Designing an antibody Fv against a cupin domain protein

The target is a cupin domain protein: MNIGNCFENGQIGTISEIIKSKDKTFNPHPKFKGVCLKNLVTGDMTNNKISCVLVRVEPFCTLDTHIHENSLEIHEVISGDATCYIGENKINYTVGTVGVIPENVSHKVEAGKNGIYILAKFTPAL

The starting Fv, with heavy and light chains each numbered sequentially: VH: QVQLVQSGAEVKKPGASVKVSCKAFGYTFIKHIMHWVRQAPGQGLEWVGWISPFNGKTNYAQKFQGRVTMTRDTSISTAYMELSRLRSDDTAVYYCARLGVPGLLLRGLDYWGQGTMVTVSS VL: DIQMTQSPSSVSASVGDRVTIACRASQSIHGLLNWYQQRPGKAPQLLIYAADMLQSGVPSRFSGSGSGTDFTLTINSLQPEDFATYYCQQYFSLPRTFGGGTKLEIK

Predicted complex (target, then binder):
């Protein structure tokens, strides 16, 4: 079982409810072909303290250069492979890699032959 | 509908300070970084800085560092920009502008206030 | 600081014309460029973000292109309301910087 699919179709437990992740929308990115985003944890759920987005990048597709103005981002690679650029630093993303992206730092994820799933966490929430 | 409403025009003497307000309507104030941009008469746009209404964190353009202070009051959804030790070349229209929808990863300044004219003259 | 250079500084055109406005960055900003329209006496309005993404509510006659250092804004079939000043703006690095503007006037 692909662990990325487990997060696509899993569940989100809160103090008051359980939400099925399959019922959350997996949104295609409007610009970056082959990139889909699923909001697992939103700012509304955490008083804007943190958010968590499941990111899927199809094989050989790119989540191209972007920045986050006021949020630290953590990437947790849960399946597949990619090359990530954090500023000028080139990092091989494989299962178990953790990326740390400071606010206002450019970054890019170029998926390899297997594509990639990343749990992206932001503080404060996006 | 999203709206940013700024305080009225100000006339100041060199050496004084001015504080411009920007009240937000129609969206969740803490979710959007607020930028400040100025435009001298007949000139282009110049970025002053931004503030996060969530935690009050700021970034200022170097030329304003030490003279500008950006703050906010989340209870009334209002951002402020104060510029001190004014000089004649600070005469400009000052705009607040909201950074766009969170969660799209790519965004611009999608809503702007009407502008506040600040005139600095002796 | 990243300098943004717009050309031309002004252009005269007629309703129905196609106009292209250029913006050049002093270093690569990838695709992190916005375009704004400012009508006389009004605040700027966002037209295009991320070099080529059309803001909601903006007519399809506007389009953007470019990556790296060279960008263009294209207006197809000019309308009377398009006569304004246009600004590019990079958001790759701090401080954010604007181009000097391009004024589009009626011929």
């Amino acid at each position: 079982m692909n662990i990325g699919n487990c997060f696509e179709n899993g569940q989100i437990g809160t103090i008051s409810e359980i939400i099925k992740s399959k019922d959350k929308t997996f949104n295609p990115h409007p610009k970056f072909k082959g990139v889909c985003l699923k909001n697992l944890v939103t700012g509304d759920m955490t008083n804007n303290k943190i958010s968590c987005v499941l990111v899927r990048v199809e094989p050989f597709c790119t989540l191209d250069t972007h920045i986050h103005e006021n949020s630290l981002e953590i990437h947790e690679v849960i399946s597949g492979d990619a090359t990530c650029y954090i500023g000028e630093n080139k990092i091989n993303y494989t299962v178990g890699t953790v990326g740390v992206i400071p606010e206002n730092v450019s970054h890019k994820v170029e998926a390899g032959k297997n594509g990639i799933y990343i749990l992206a966490k932001f503080t404060p929430a996006l | 509908q999203v709206q940013l409403v700024q305080s009225g025009a100000e006339v100041k003497k060199p050496g004084a300070s001015v504080k411009v307000s920007c009240k937000a309507f129609g969206y969740t104030f803490i979710k959007h970084i607020m930028h400040w941009v100025r435009q001298a008469p007949g000139q282009g746009l110049e970025w002053v800085g931004w503030i996060s209404p969530f935690n009050g964190k700021t970034n200022y353009a170097q030329k304003f560092q030490g003279r500008v202070t950006m703050t906010r009051d989340t209870s009334i959804s209002t951002a402020y920009m104060e510029l001190s030790r004014l000089r004649s070349d600070d005469t400009a229209v000052y705009y607040c502008a909201r950074l766009g929808v969170p969660g799209l990863l790519l965004r611009g300044l999608d809503y702007w206030g009407q502008g506040t004219m600040v005139t600095v003259s002796s | 600081d990243i300098q943004m250079t717009q050309s031309p500084s002004s252009v005269s055109a007629s309703v129905g014309d196609r106009v292209t406005i250029a913006c050049r960055a002093s270093q690569s900003i990838h695709g992190l460029l916005n375009w704004y329209q400012q009508r006389p006496g009004k605040a700027p309005q966002l037209l295009i973000y991320a070099a080529d993404m059309l803001q909601s509510g903006v007519p399809s006659r506007f389009s953007g292109s470019g990556s790296g250092t060279d960008f263009t804004l294209t207006i197809n079939s000019l309308q009377p309301e398009d006569f304004a000043t246009y600004y590019c703006q990079q958001y790759f690095s701090l401080p954010r910087t604007f181009g000097g503007g391009t004024k589009l006037e009626i011929k």

All structures and binding outcomes here are computational predictions, and none has been measured.

Heavy Pro102 rests on target Leu126, and heavy Leu106 on target His29, Lys31 and Phe32. Would ordering heavy Pro102Leu with Leu106Glu give a better binder than the starting design?

Yes, a better binder is predicted, and this mutant becomes the reference. Leu102 meets target Pro30, while Glu106 lies against target His68 and Glu69, hydrogen-bonding to the latter's backbone despite their like charges. Heavy Leu104 gains target Leu37 and Phe122, and heavy His35 bonds to Glu69. A better-seated CDR-H3 loop may explain the gain, though neither mutation can be credited alone.

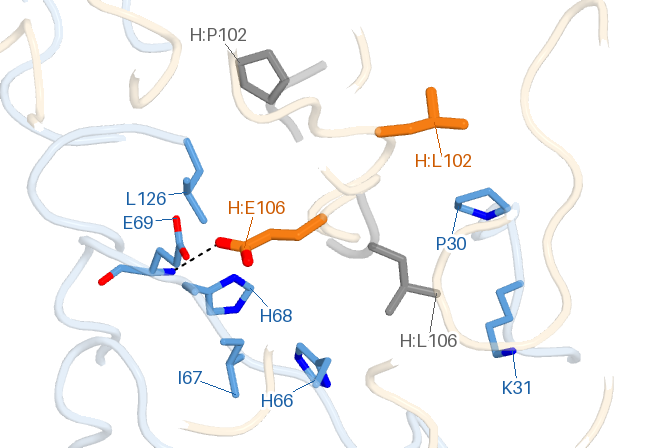
Heavy Pro102Leu and Leu106Glu, old side chains gray and new orange, with target residues including Pro30, His68, Glu69 and Leu126 in blue. The close-ups each come from a single predicted structure, whose polar contacts are dashed; the discussion ignores those that don't recur across predictions.

Light Met53 touches target Pro30 and Lys31. Should light Met53Ile go into the affinity-maturation round?

No; it seems to undermine modelled binding. Ile53 keeps Lys31 but loses Pro30, perhaps because the branched side chain lacks methionine's reach and flexibility.

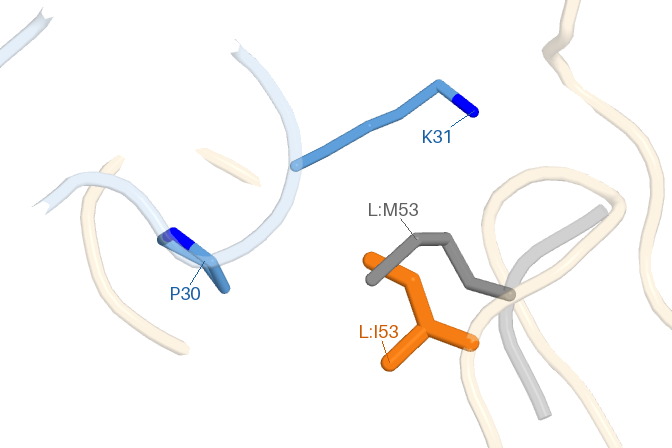
Light Met53Ile beside target Pro30 and Lys31.

Heavy Ile33, in CDR-H1, sits against target Glu69 and Asn70. Where does heavy Ile33Asn belong: stronger binder, weaker binder, or no change?

Stronger binder, by prediction, and it joins the earlier pair in the reference. Asn33 stays against Asn70 and hydrogen-bonds to Glu69. An amide probably suits this polar patch because it offers the carboxylate a donor, which a hydrocarbon cannot.

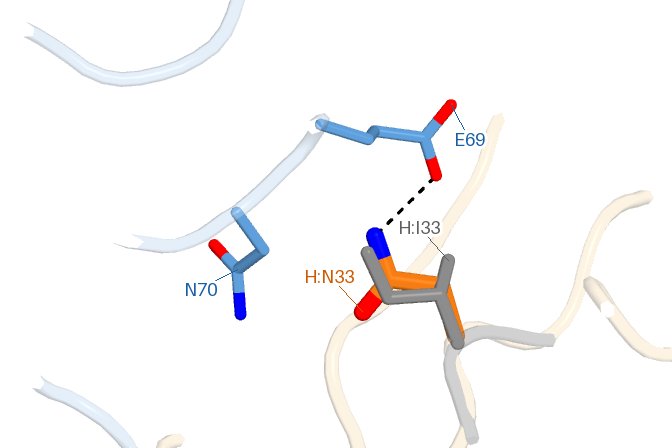
Heavy Ile33Asn beside target Glu69 and Asn70.

Heavy Asn33 now bonds to target Glu69, and heavy Glu106 to that residue's backbone. Would ordering heavy Asn33Leu with Glu106Gly give a better binder than the reference?

No, a far worse binder is predicted. Leu33 touches target Glu69 and Asn70 without a hydrogen bond, Gly106 has no lasting contact, and heavy Trp50 loses Glu69. Removing polar anchors from this target loop is the likely cause.

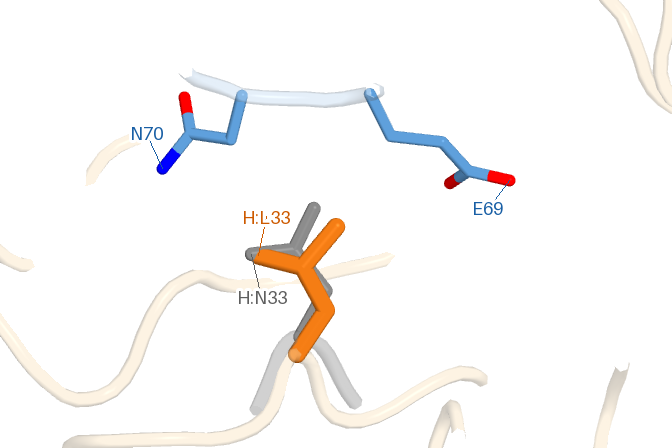
Heavy Asn33Leu with target Glu69 and Asn70.

Light Met53 lies in CDR-L2, across target Pro30 and Lys31. Should light Met53Phe go into the maturation round?

No; it is expected to weaken binding. Phe53 keeps both partners, although heavy Leu105 loses target Lys31. Since isoleucine also falls short, methionine's flexibility may matter more than hydrophobicity alone.

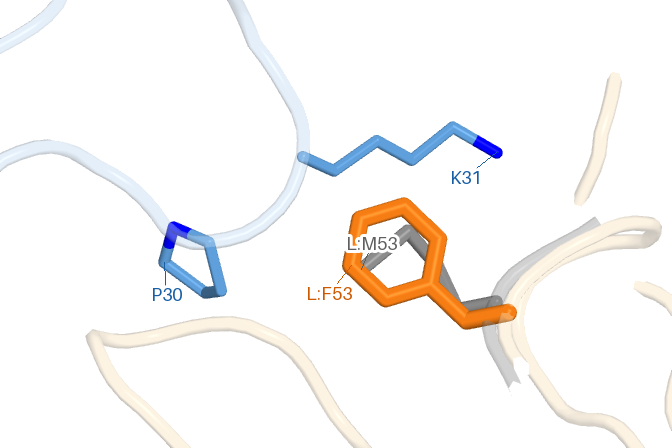
Light Met53Phe with target Pro30 and Lys31.

Heavy Phe54 leans on target Asn48 and Pro124, while light Ala50 touches target Lys31 and makes a backbone hydrogen bond with it. Is heavy Phe54Thr with light Ala50Trp stronger, weaker, or unchanged?

Weaker, as computed. Thr54 bonds to Asn48 and keeps Pro124. The new tryptophan contacts target Lys31, Phe32 and Asp64 and bonds to the backbone of target Thr65, but the bond to Lys31 disappears. The lost ring at one site or the added bulk at the other may outweigh these new contacts.

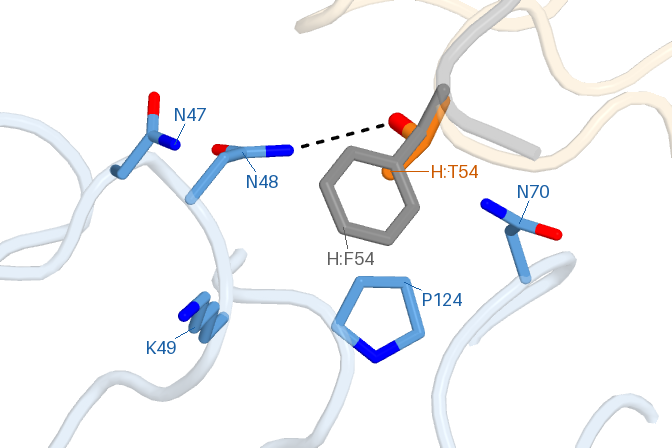
Heavy Phe54Thr among target residues including Asn48, Asn70 and Pro124.

Heavy Glu106 contacts target His68 and Glu69, bonding to the backbone but bringing negative charges together. Would ordering heavy Glu106Gly alone give a better binder?

No, the prediction is a worse binder. Gly106 makes no stable contact, suggesting that glutamate's packing and hydrogen bond are worth the repulsion; glycine may also loosen the loop. The drop is smaller than when Asn33Leu accompanies it, which again points to the value of heavy Asn33.

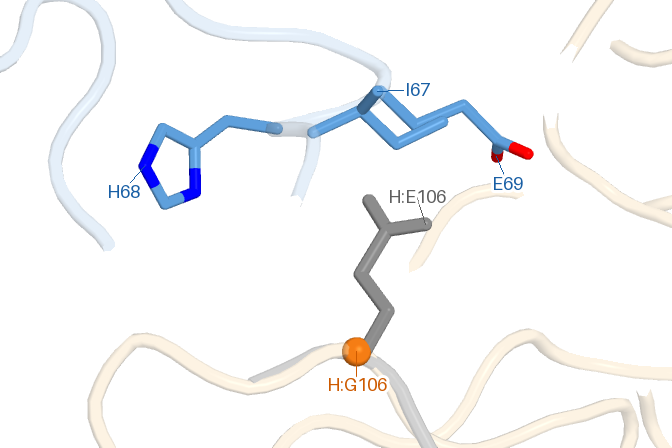
Heavy Glu106Gly beside target Ile67, His68 and Glu69.

Heavy Trp50 covers target Glu69 and Asn70, and heavy Leu105 meets target His29, Pro30 and Lys31. Should heavy Trp50Asn with Leu105Trp enter the maturation round?

No; the pair seems to undermine predicted binding. Asn50 hydrogen-bonds to Glu69, and Trp105 bonds to His29 while reaching target Leu37, Leu63 and His66. However, the aromatic packing at position 50 is gone, and heavy Leu102 loses Pro30. Either mutation could be responsible.

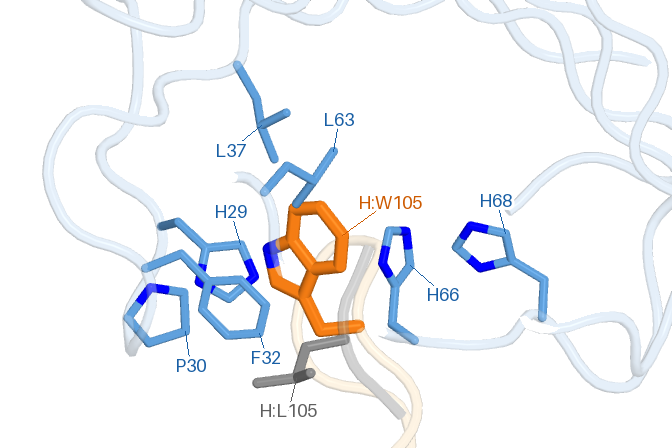
Heavy Leu105Trp among target residues including His29, Pro30, Leu37, Leu63 and His66.

Heavy Ile30 and Phe54 both touch target Asn48, and Phe54 also meets target Pro124. Which bin fits heavy Ile30Thr with Phe54Arg: stronger, weaker, or no change?

A weaker binder is predicted. Thr30 only grazes Asn48, while Arg54 keeps both partners and bonds to the Asn48 backbone. That bond may not repay the loss of nonpolar surface, though the two effects cannot be separated.

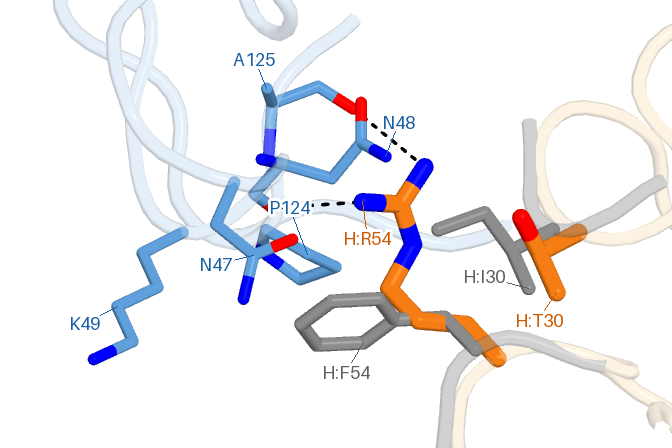
Heavy Ile30Thr and Phe54Arg near target Asn47, Asn48, Lys49, Pro124 and Ala125.

Heavy Leu99 rests against target Glu69, and light Asp52 forms a salt bridge with target Lys31. Would ordering heavy Leu99His with light Asp52Trp give a better binder?

No, it is modelled as a worse one. His99 adds a hydrogen bond to Glu69, though heavy Glu106 stops packing against that residue. Trp52 touches Lys31 but cannot pair with its charge. The missing salt bridge is a plausible cause, but it is not tested alone.

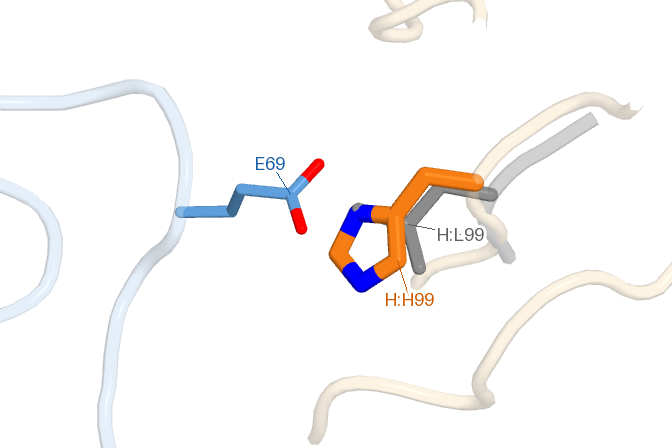
Heavy Leu99His beside target Glu69.

Heavy His35 hydrogen-bonds to target Glu69, and heavy Phe54 lies on target Asn48 and Pro124. Should heavy His35Arg with Phe54Trp go into the maturation round?

No; predicted binding falls sharply. Arg35 forms a salt bridge with Glu69 and Trp54 keeps both partners, while heavy Trp50 loses target Asn70. These contacts do not explain so large a drop, although the bigger side chains may be hard to accommodate.

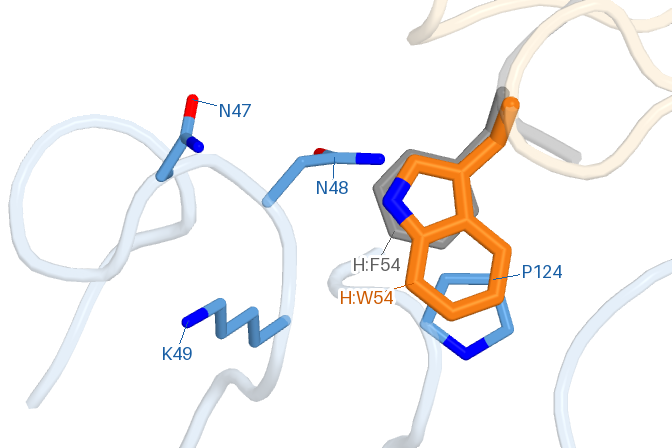
Heavy Phe54Trp with target Asn47, Asn48, Lys49 and Pro124.

Heavy Leu99, in CDR-H3, contacts target Glu69. Does heavy Leu99Tyr sort as stronger, weaker, or no change?

No change is the approximate prediction, so the reference keeps leucine. Tyr99 still lies against Glu69. Nearby, heavy Asn33 and Glu106 gain hydrogen bonds while Glu106 loses its packing on Glu69, shifts that may roughly cancel.

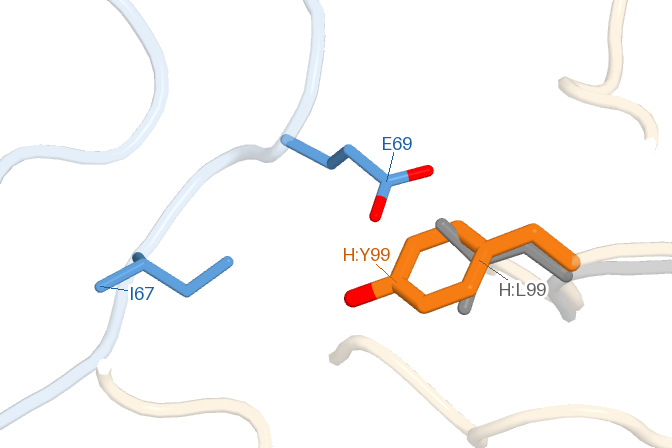
Heavy Leu99Tyr beside target Ile67 and Glu69.

Light His30, in CDR-L1, touches target Thr65. Would ordering light His30Tyr give a better binder?

No, a roughly equivalent binder is expected, and the reference stands. Tyr30 makes the same contact, suggesting that either ring serves.

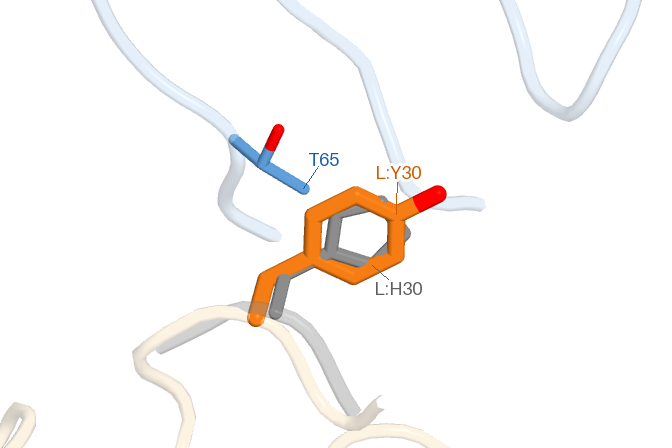
Light His30Tyr beside target Thr65.

Heavy Lys31 forms a salt bridge with Asp44, on a target helix. Should heavy Lys31Asn enter the maturation round?

No; it seems to reduce computed binding. Asn31 bonds to target Asn48 instead, and heavy Phe54 loses its contact there. A short, neutral amide probably cannot replace lysine's reach and charge.

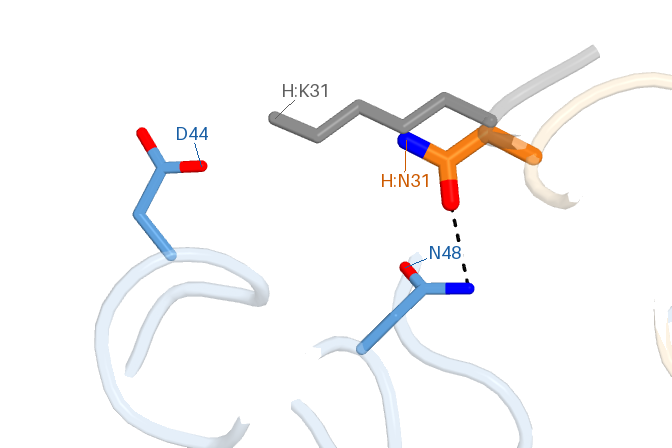
Heavy Lys31Asn with target Asp44 and Asn48.

The best design overall carries heavy Ile33Asn, Pro102Leu and Leu106Glu. Its interface is modelled with confidence, and it is predicted to bind far better than the start.

Its sequence is: VH: QVQLVQSGAEVKKPGASVKVSCKAFGYTFIKHNMHWVRQAPGQGLEWVGWISPFNGKTNYAQKFQGRVTMTRDTSISTAYMELSRLRSDDTAVYYCARLGVLGLLERGLDYWGQGTMVTVSS VL: DIQMTQSPSSVSASVGDRVTIACRASQSIHGLLNWYQQRPGKAPQLLIYAADMLQSGVPSRFSGSGSGTDFTLTINSLQPEDFATYYCQQYFSLPRTFGGGTKLEIK

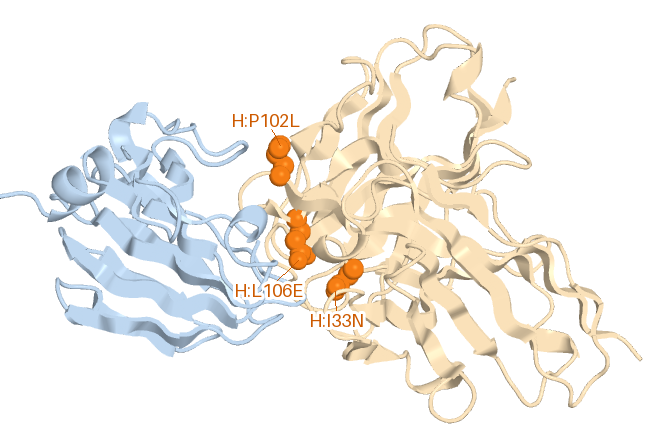
The final complex, with the target pale blue, the binder pale orange and the side chains that differ from the start as orange spheres.

For this target, the predictions favor hydrogen-bonding partners around its Glu69 and Asn70: a small amide at heavy 33, supported by heavy His35 and Ser52, with heavy Glu106 holding the backbone and heavy Trp50 packing alongside. In CDR-H3, the favored design places heavy Leu102 and Leu105 near target Pro30, and heavy Leu104 on the hydrophobic patch of target Leu37, Val53, Phe122 and Leu126. The predictions also favor a positive heavy 31 facing target Asp44 and a flexible methionine at light 53, and probably a negative light 52 facing target Lys31. Heavy 99 and light 30 tolerate tyrosine without gain.

They disfavor aliphatic side chains at heavy 33, glycine at heavy 106, and isoleucine or phenylalanine at light 53. Replacing heavy His35, Trp50 or Phe54, or putting tryptophan at heavy 105, light 50 or light 52, also looks unfavorable, though that evidence comes only from paired mutations. Across these mutants, a new hydrogen bond seldom raises predicted affinity when an existing salt bridge or aromatic contact is given up.